# Shaping a nanobody against a Fusobacterium VOC domain protein

A glutamate lies beside a patch of phenylalanines and other hydrophobic residues on the target, a VOC domain-containing protein from Fusobacterium. The binder facing this site is a 116-residue nanobody. All structures and outcomes here come from computational prediction and assessment of the interface, not from measurement.

Target sequence: MSIQFKLHHNGCAVKNLEKAIKYYVDVMGYEIYIPPFKFEEENIMVCFLKSPNENVLLELIEGIGDKSPIRKYIKQFNGGVYHSCYQVDDIYKAILYLKKYDFIPLKKKIMENDRYIAKYMLTPDNYLIEFIQVKEGNEL

Starting nanobody: EVQLVESGGGLVQAGGSLGLSCSASGLIVSTYPMGWYRQAPGKQREFVARILSDGSTKYADTVKGRFTISRDNAKNTVYLQMNSLKPEDTAVYYCSSEQGIYGDYWGQGTLVTVSS

The predicted pose of the binder on its target:
């Protein structure tokens, strides 16, 4: 009955990934957790940084090309936190629970790989939240 | 282009030891979370060991105390030292490089067979 939600990371849309990494690392003391990589399927460049004082990641996301949802977000809002990701113990139970409280699952189906099971939902106020179930060995 | 190439697999008697290597190109092993997974015939690929850029490690409960993950940054290579091997450790062992929720780069695997 009690579902625990643990903040895992925030996804932050940025105009220039290299410049953003520099000031988070050099000014705010973040450490690179996963160095920059291109994810072709969504036309984005991504880097994961780890906070020096918290066990929470910061995902920096730069859009590539005009079709990227990140480029559209930047054009509309000039940047900022694009989504938050919360860890749950059982993602299927969490989805059922959240639907009772008017969270809306996005059309994109549940994504699963060897490390994670993930689902995007919207809060009743249209904030994008990602929920993940972490498989063995992938705890922060 | 990222390539991960595993080596060191083979046949070993129960109770024996075997060292696996993962040579990487196209990425720097000291900066990516690296890991080992294994897959026995007819089973799902399962987590074995993980080493983070800061050097911290995690192991599956089934291998704790017997397996050690390490890396050599000069050779851009990740290792898995396997001791006190059991027949249940028989599997194809895969090296991986984590890209978070976006998946992994995987090697082709190296077969380890542990005989009674």
């Amino acid at each position: 009955m009690s579902i625990q939600f643990k903040l895992h990371h925030n996804g932050c849309a940025v105009k220039n990934l290299e410049k953003a990494i520099k000031y988070y690392v050099d000014v705010m003391g973040y450490e690179i957790y996963i160095p920059p990589f291109k994810f072709e399927e969504e036309n984005i460049m991504v880097c994961f940084l780890k906070s020096p004082n918290e066990n929470v990641l910061l995902e920096l996301i730069e859009g590539i090309g005009d079709k990227s949802p990140i480029r559209k977000y930047i054009k509309q809002f000039n940047g900022g936190v694009y989504h938050s990701c919360y860890q749950v113990d059982d993602i299927y139970k969490a989805i059922l629970y959240l639907k009772k409280y008017d969270f809306i699952p996005l059309k994109k189906k549940i994504m699963e790989n060897d490390r994670y099971i993930a689902k995007y939902m919207l809060t009743p106020d249209n904030y994008l939240i990602e929920f993940i179930q972490v498989k063995e060995g992938n705890e922060l | 282009e990222v390539q991960l190439v595993e080596s060191g697999g083979g046949l070993v008697q129960a109770g024996g030891s075997l060292g696996l290597s993962c040579s990487a190109s196209g990425l720097i092993v000291s900066t990516y979370p690296m890991g080992w997974y294994r897959q026995a015939p007819g089973k799902q690929r399962e987590f074995v060991a993980r080493i983070l850029s800061d050097g911290s490690t995690k192991y599956a409960d089934t291998v704790k105390g017997r397996f050690t993950i390490s890396r050599d940054n000069a050779k851009n290579t990740v290792y898995l030292q396997m001791n006190s091997l059991k027949p249940e450790d028989t599997a194809v062992y895969y090296c991986s490089s984590e890209q978070g929720i976006y998946g992994d780069y995987w090697g082709q695997g190296t077969l380890v067979t542990v005989s009674s």

Numbering runs sequentially along each chain, without an antibody scheme. That glutamate, target E59, hydrogen-bonds to Y102 in the binder's CDR3 loop. Binder CDR1 starts out against target I34 and P35, while CDR2 reaches target Y33 and the C-terminal tail. Every mutation is made in the binder, on the current lead, meaning the best design so far.

## 1. What does T31F + R50L + S53I do?

Predicted affinity decreases sharply. In the starting design, binder R50 hydrogen-bonds to target Y33 and the G137 backbone, while binder T31 and S53 only graze the surface. Leucine cannot make those bonds, which may contribute, but the mutant has no reliable pose and the three effects cannot be separated.

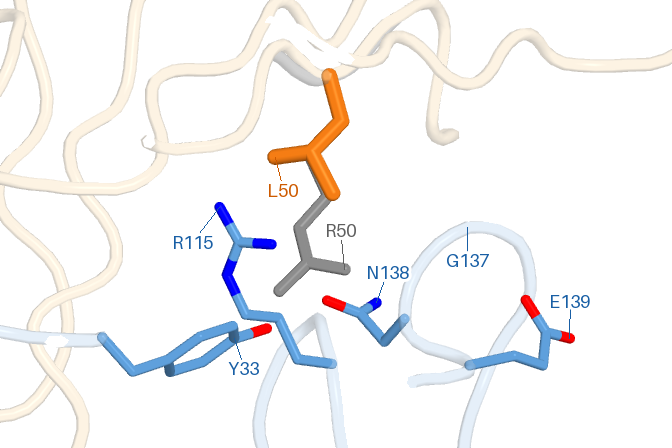
R50L laid onto the earlier pose, with the old side chain gray, the new one orange, and target residues including Y33, R115 and G137 blue. Throughout, dashed lines are the polar contacts of just the one model drawn; the text follows the consensus of the predictions, so the two can differ.

## 2. How does R50W + Y102D fare?

This mutant comes out far behind in the prediction. Besides bonding to target E59, binder Y102 rests against target F37, F39, I44, V46 and F48. Aspartate removes the ring and would bring negative charge toward a glutamate. That is a plausible cost, although the pose is uncertain and R50W also removes the arginine's bonding groups.

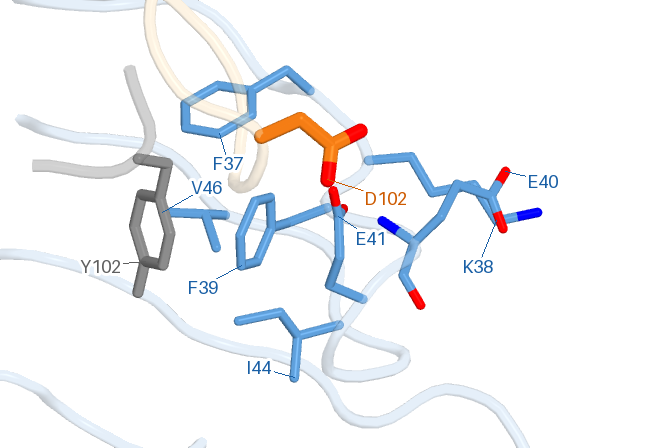
Y102D laid onto the earlier pose, near target F37, F39, I44 and V46.

## 3. What follows from K58I + G100L?

The pair comes out behind in the prediction. Binder K58 in CDR2 forms a salt bridge with target E139 and bonds to its backbone, neither of which an isoleucine side chain can do. Binder G100 in CDR3 makes only faint contact. With no dependable pose, the effect of leucine there stays unknown.

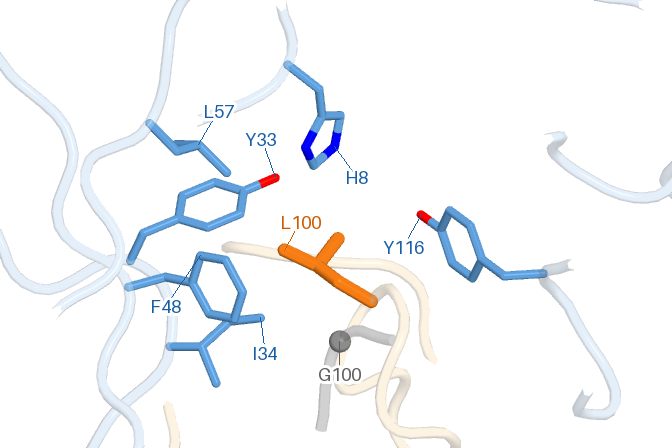
G100L among target Y33, I34, F48 and L57.

## 4. Where does Y32V + R50N + E98L land?

Modelled affinity decreases. Binder Y32 lies against target I34 and P35, and binder E98 forms a salt bridge with target R115. Valine offers less surface, leucine has no charge, and asparagine may be too short to reach the partners of binder R50. Any of these could matter, as the mutant cannot be placed with confidence.

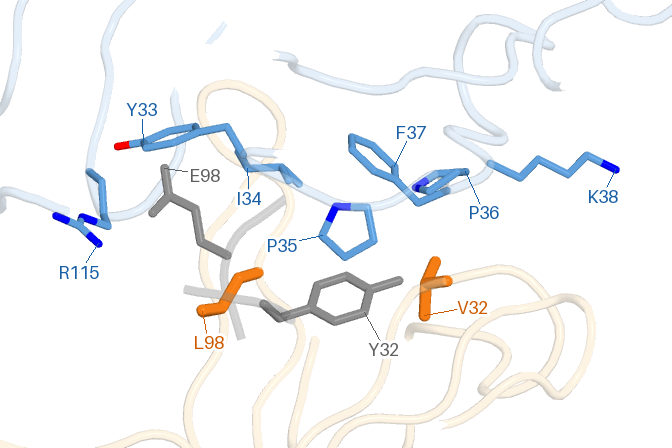
E98L and Y32V with target Y33, I34, P35 and R115.

## 5. What happens with Y32W + G103I?

It comes out behind in the prediction, so the starting design is still the current lead. Tryptophan enlarges the ring beside target I34 and P35, and isoleucine replaces a CDR3 glycine that just brushes target N113. Crowding or reduced loop flexibility is possible, but no trustworthy pose shows either.

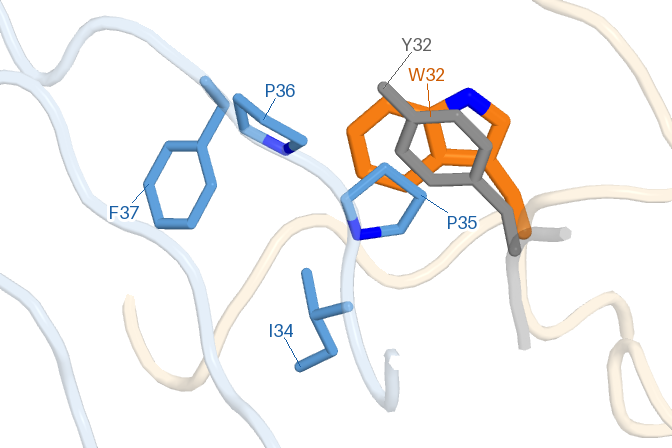
Y32W beside target I34, P35, P36 and F37.

## 6. How does Y32R + E98A + Q99R compare?

Predicted affinity increases greatly, and all three mutations carry forward. Binder R32 trades the tyrosine's packing for a hydrogen bond to the backbone of target Y33. Binder A98 still touches target R115, without the salt bridge, and binder R99 lies against target F37 as the glutamine did.

The nanobody also shifts. Its V2 meets target P35, its T31 backbone bonds to target Y33, and its P33 moves from target I34 to E139. Framework contacts with target D114 and E136 are lost. The gain may reflect this new seating, and no single mutation can claim it.

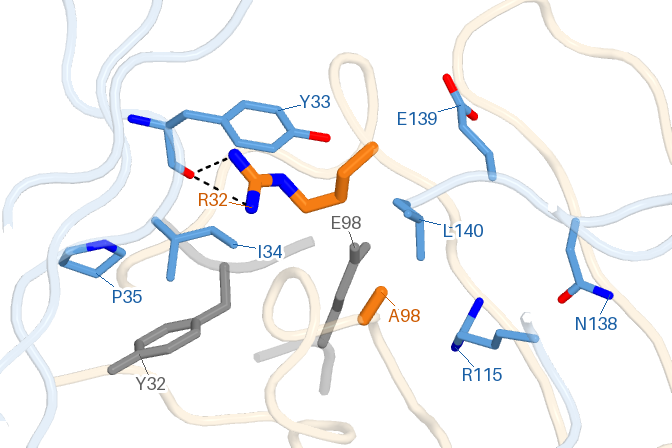
E98A and Y32R with target Y33, I34, P35 and R115.

## 7. What does R50K + G100V change?

The mutant comes out ahead in the prediction and becomes the current lead. Binder V100 presses against target Y33 and F48, where glycine made little contact. Binder K50 keeps the hydrogen bonds to target N138 and the G137 backbone, and no longer puts positive charge close to target R115. Better hydrophobic packing, less repulsion or both may outweigh the losses elsewhere, which include the bond from binder Y37 to target D114.

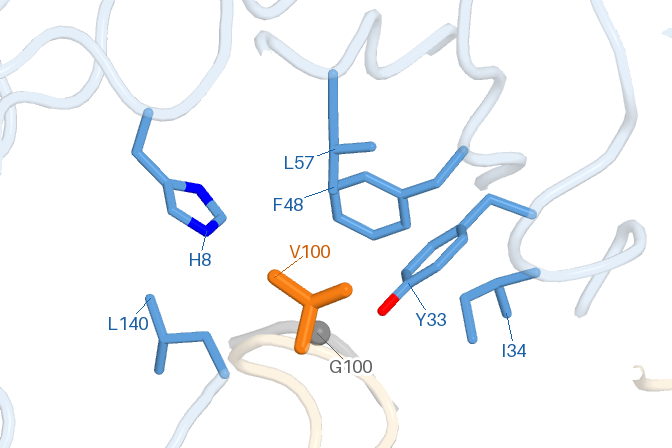
G100V among target Y33, I34, F48, L57 and L140.

## 8. What comes of R32Q + S53A?

Computed affinity decreases steeply. In the current lead, binder R32 lies against target Y33 and bonds to its backbone, while binder S53 bonds to target E139 through both backbone and side chain. Glutamine has a shorter reach and alanine has no hydroxyl, so either could weaken these links. The mutant's own placement is unresolved.

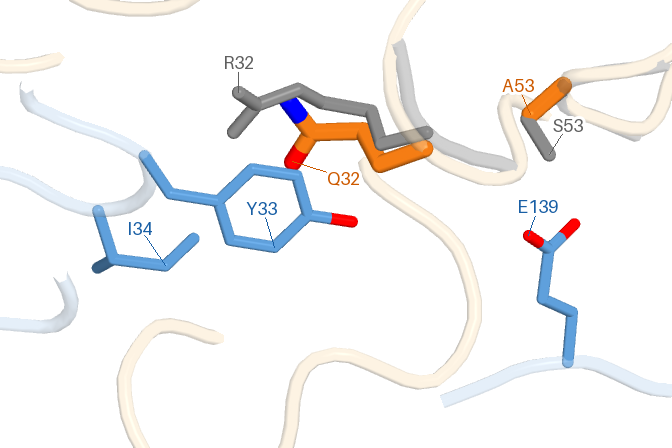
R32Q and S53A laid onto the earlier pose, with target Y33, I34 and E139.

## 9. How does K50R + A98D turn out?

The prediction puts it far behind, with no settled pose. Arginine at binder position 50 may restore the repulsion with target R115. Aspartate at 98 might seem a natural partner for R115, but it replaces a small nonpolar contact, and burying a charge is costly unless the geometry suits it. Neither mutation is tested alone.

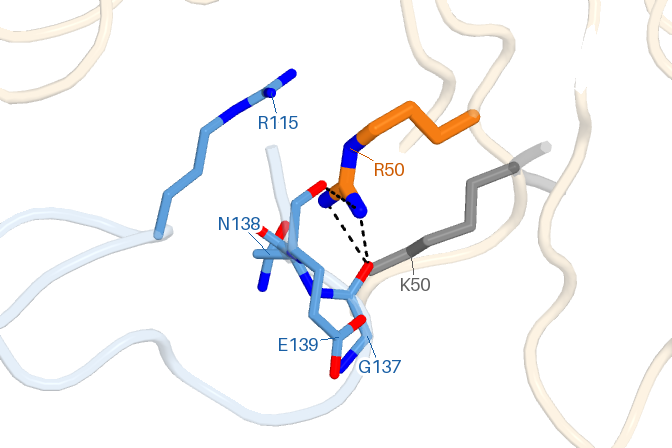
K50R near target R115, G137, N138 and E139.

## 10. What is the effect of S53G + Y102S?

There is a large decrease in predicted affinity. Glycine removes the binder hydroxyl that bonds to target E139. Serine at binder position 102 keeps a hydroxyl, but is probably too short to reach target E59 and has no ring to cover the phenylalanine patch. This reading rests on the current lead, since the mutant's pose is unreliable.

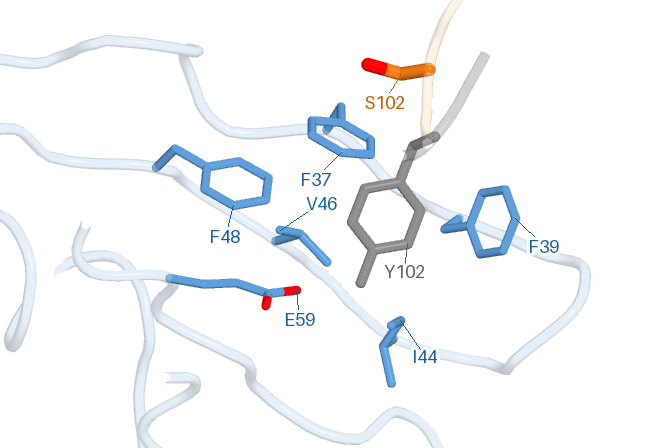
Y102S laid onto the earlier pose, with target F37, F39, I44, V46, F48 and E59.

## 11. Where does A98Y + Y102R stand?

It falls far behind in the prediction. Arginine could in principle pair with target E59, yet it would carry charge into the hydrophobic patch that binder Y102 covers. Tyrosine at binder position 98 may also crowd target R115. No convincing pose is available to confirm either idea.

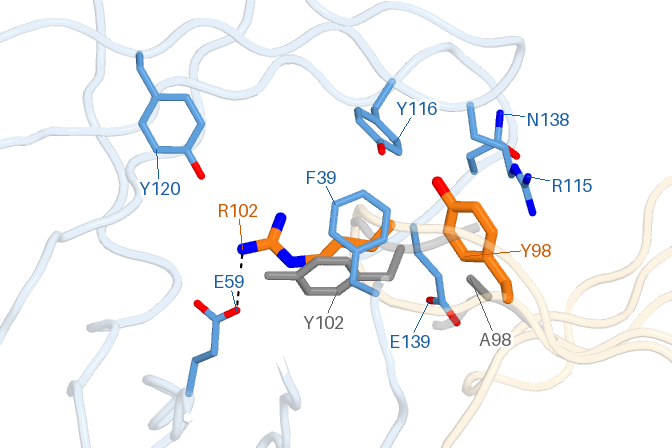
Y102R and A98Y with target F39, E59, R115 and Y116.

## 12. What does P33I + V100G bring?

Expected affinity decreases. Binder I33 keeps the proline's contact with target E139 and adds a backbone hydrogen bond to it. The backbone of binder G100 bonds to target R115, but the valine's packing against target Y33 and F48 disappears, as does that of binder R32 against Y33. The new bonds apparently fail to repay the lost packing.

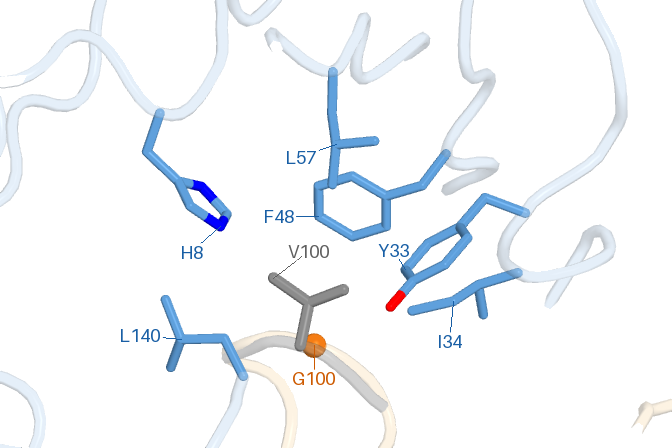
V100G among target Y33, I34, F48 and L57.

## 13. How does V100M + D104E fare?

This pair comes out ahead in the prediction, and both mutations join the current lead. Binder M100 keeps the contacts with target Y33 and F48, extends to I34, L57 and L140, and bonds through its backbone to R115. A long, flexible, nonpolar side chain seems to fill this hollow more fully than valine.

Binder E104 retains the salt bridge with target R115, though it approaches the like charge of target D114. Binder R32 now bonds to the target's Y33 side chain and L140 backbone. The contacts point toward methionine, but its share of the gain is not isolated.

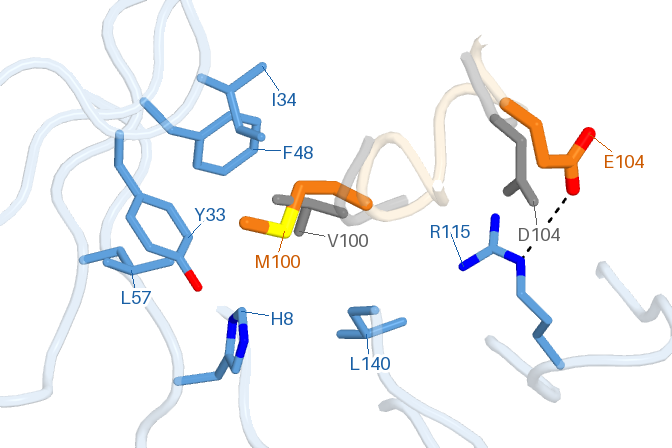
V100M and D104E with target Y33, I34, F48, L57, R115 and L140.

## 14. What happens with I28T + D54S?

Predicted affinity decreases markedly. Neither binder position, 28 in CDR1 or 54 in CDR2, holds a steady target contact before or after, so local contacts do not explain the result. The pose does move: binder Y37 and S96 engage target R115, while binder R32 loses its bonds to target Y33 and L140, and binder P33 leaves target E139. An indirect effect on loop shape is possible.

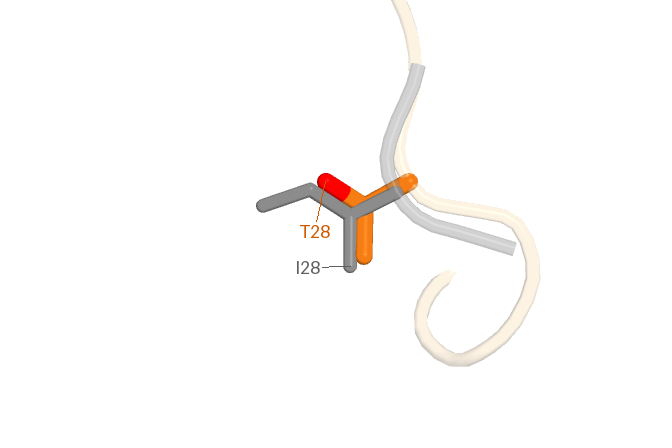
I28T with the old binder laid onto the new pose and no target residue near enough to draw.

## 15. What follows from P33I + A98D?

The mutant ends up far behind in the prediction and lacks a clear pose. It alters binder P33, which rests on target E139, and binder A98, which rests on target R115. Both mutants containing A98D do very poorly, suggesting that aspartate fits badly here, but P33I has also appeared in a losing pair.

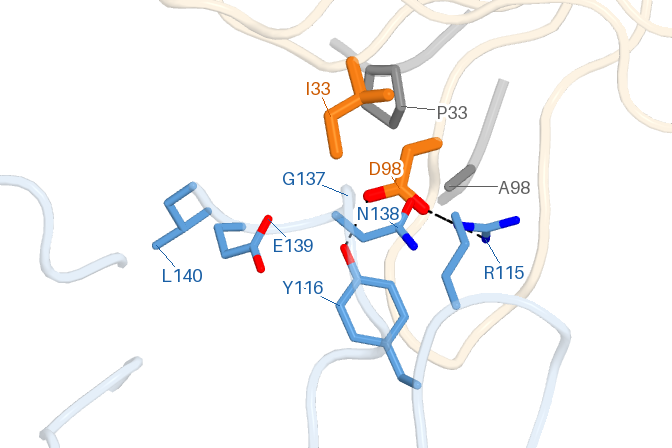
A98D and P33I with target R115, Y116, N138 and E139.

## 16. What does M100G + G103F + E104D do?

Modelled affinity decreases by a wide margin. Glycine at binder position 100 would empty the hydrophobic hollow. Phenylalanine may distort the loop where the backbone of binder G103 bonds to target R115. Aspartate at 104 pairs with R115 in earlier leads, making it a less likely cause, though the pose is too uncertain to tell.

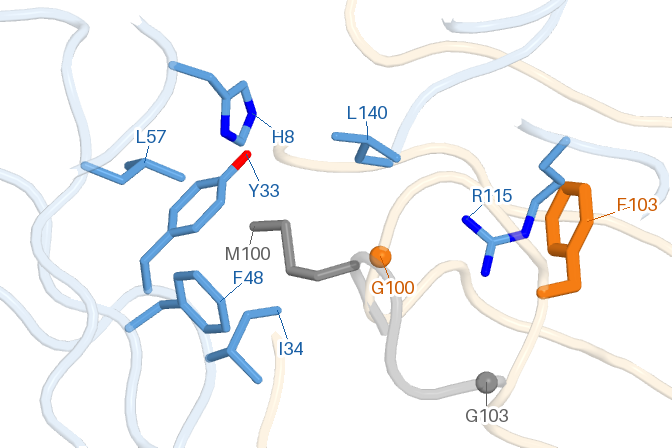
M100G and G103F laid onto the earlier pose, with target Y33, F48, L57 and R115.

## The resulting design and what this target wants

The best design overall is mutant 13, which comes out far ahead of the start in the prediction and has a confidently modelled interface. Relative to the start, it carries Y32R + R50K + E98A + Q99R + G100M + D104E.

Final sequence: EVQLVESGGGLVQAGGSLGLSCSASGLIVSTRPMGWYRQAPGKQREFVAKILSDGSTKYADTVKGRFTISRDNAKNTVYLQMNSLKPEDTAVYYCSSARMIYGEYWGQGTLVTVSS

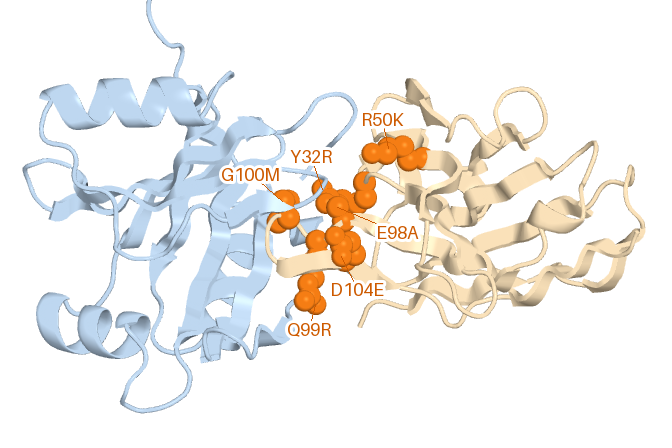
The whole final complex, with the target pale blue, the binder pale orange, and side chains that differ from the start as orange spheres.

The predictions favor a hydrophobic center supplied by CDR3. Tyrosine at binder position 102 covers target F37, F39, I44, V46 and F48 while bonding to E59. A long nonpolar residue at binder position 100 fills the space among target Y33, I34, F48, L57 and L140. Nearby, binder R99 rests on target F37, and target R115 is best met by a small residue at binder position 98 and an acidic one at 104.

Around this center, the predictions favor hydrogen-bond donors facing the target's tail: binder R32 for target L140 and nearby Y33, binder K50 for target G137 and N138, and binder S53 for target E139.

In the binder, they argue against replacing Y102, returning position 100 to glycine, putting aspartate or a bulky residue at 98, enlarging G103, or removing the S53 hydroxyl. Even I28 and D54, with no steady contact, may help hold the pose. Because every mutant combines mutations, each of these preferences remains an inference.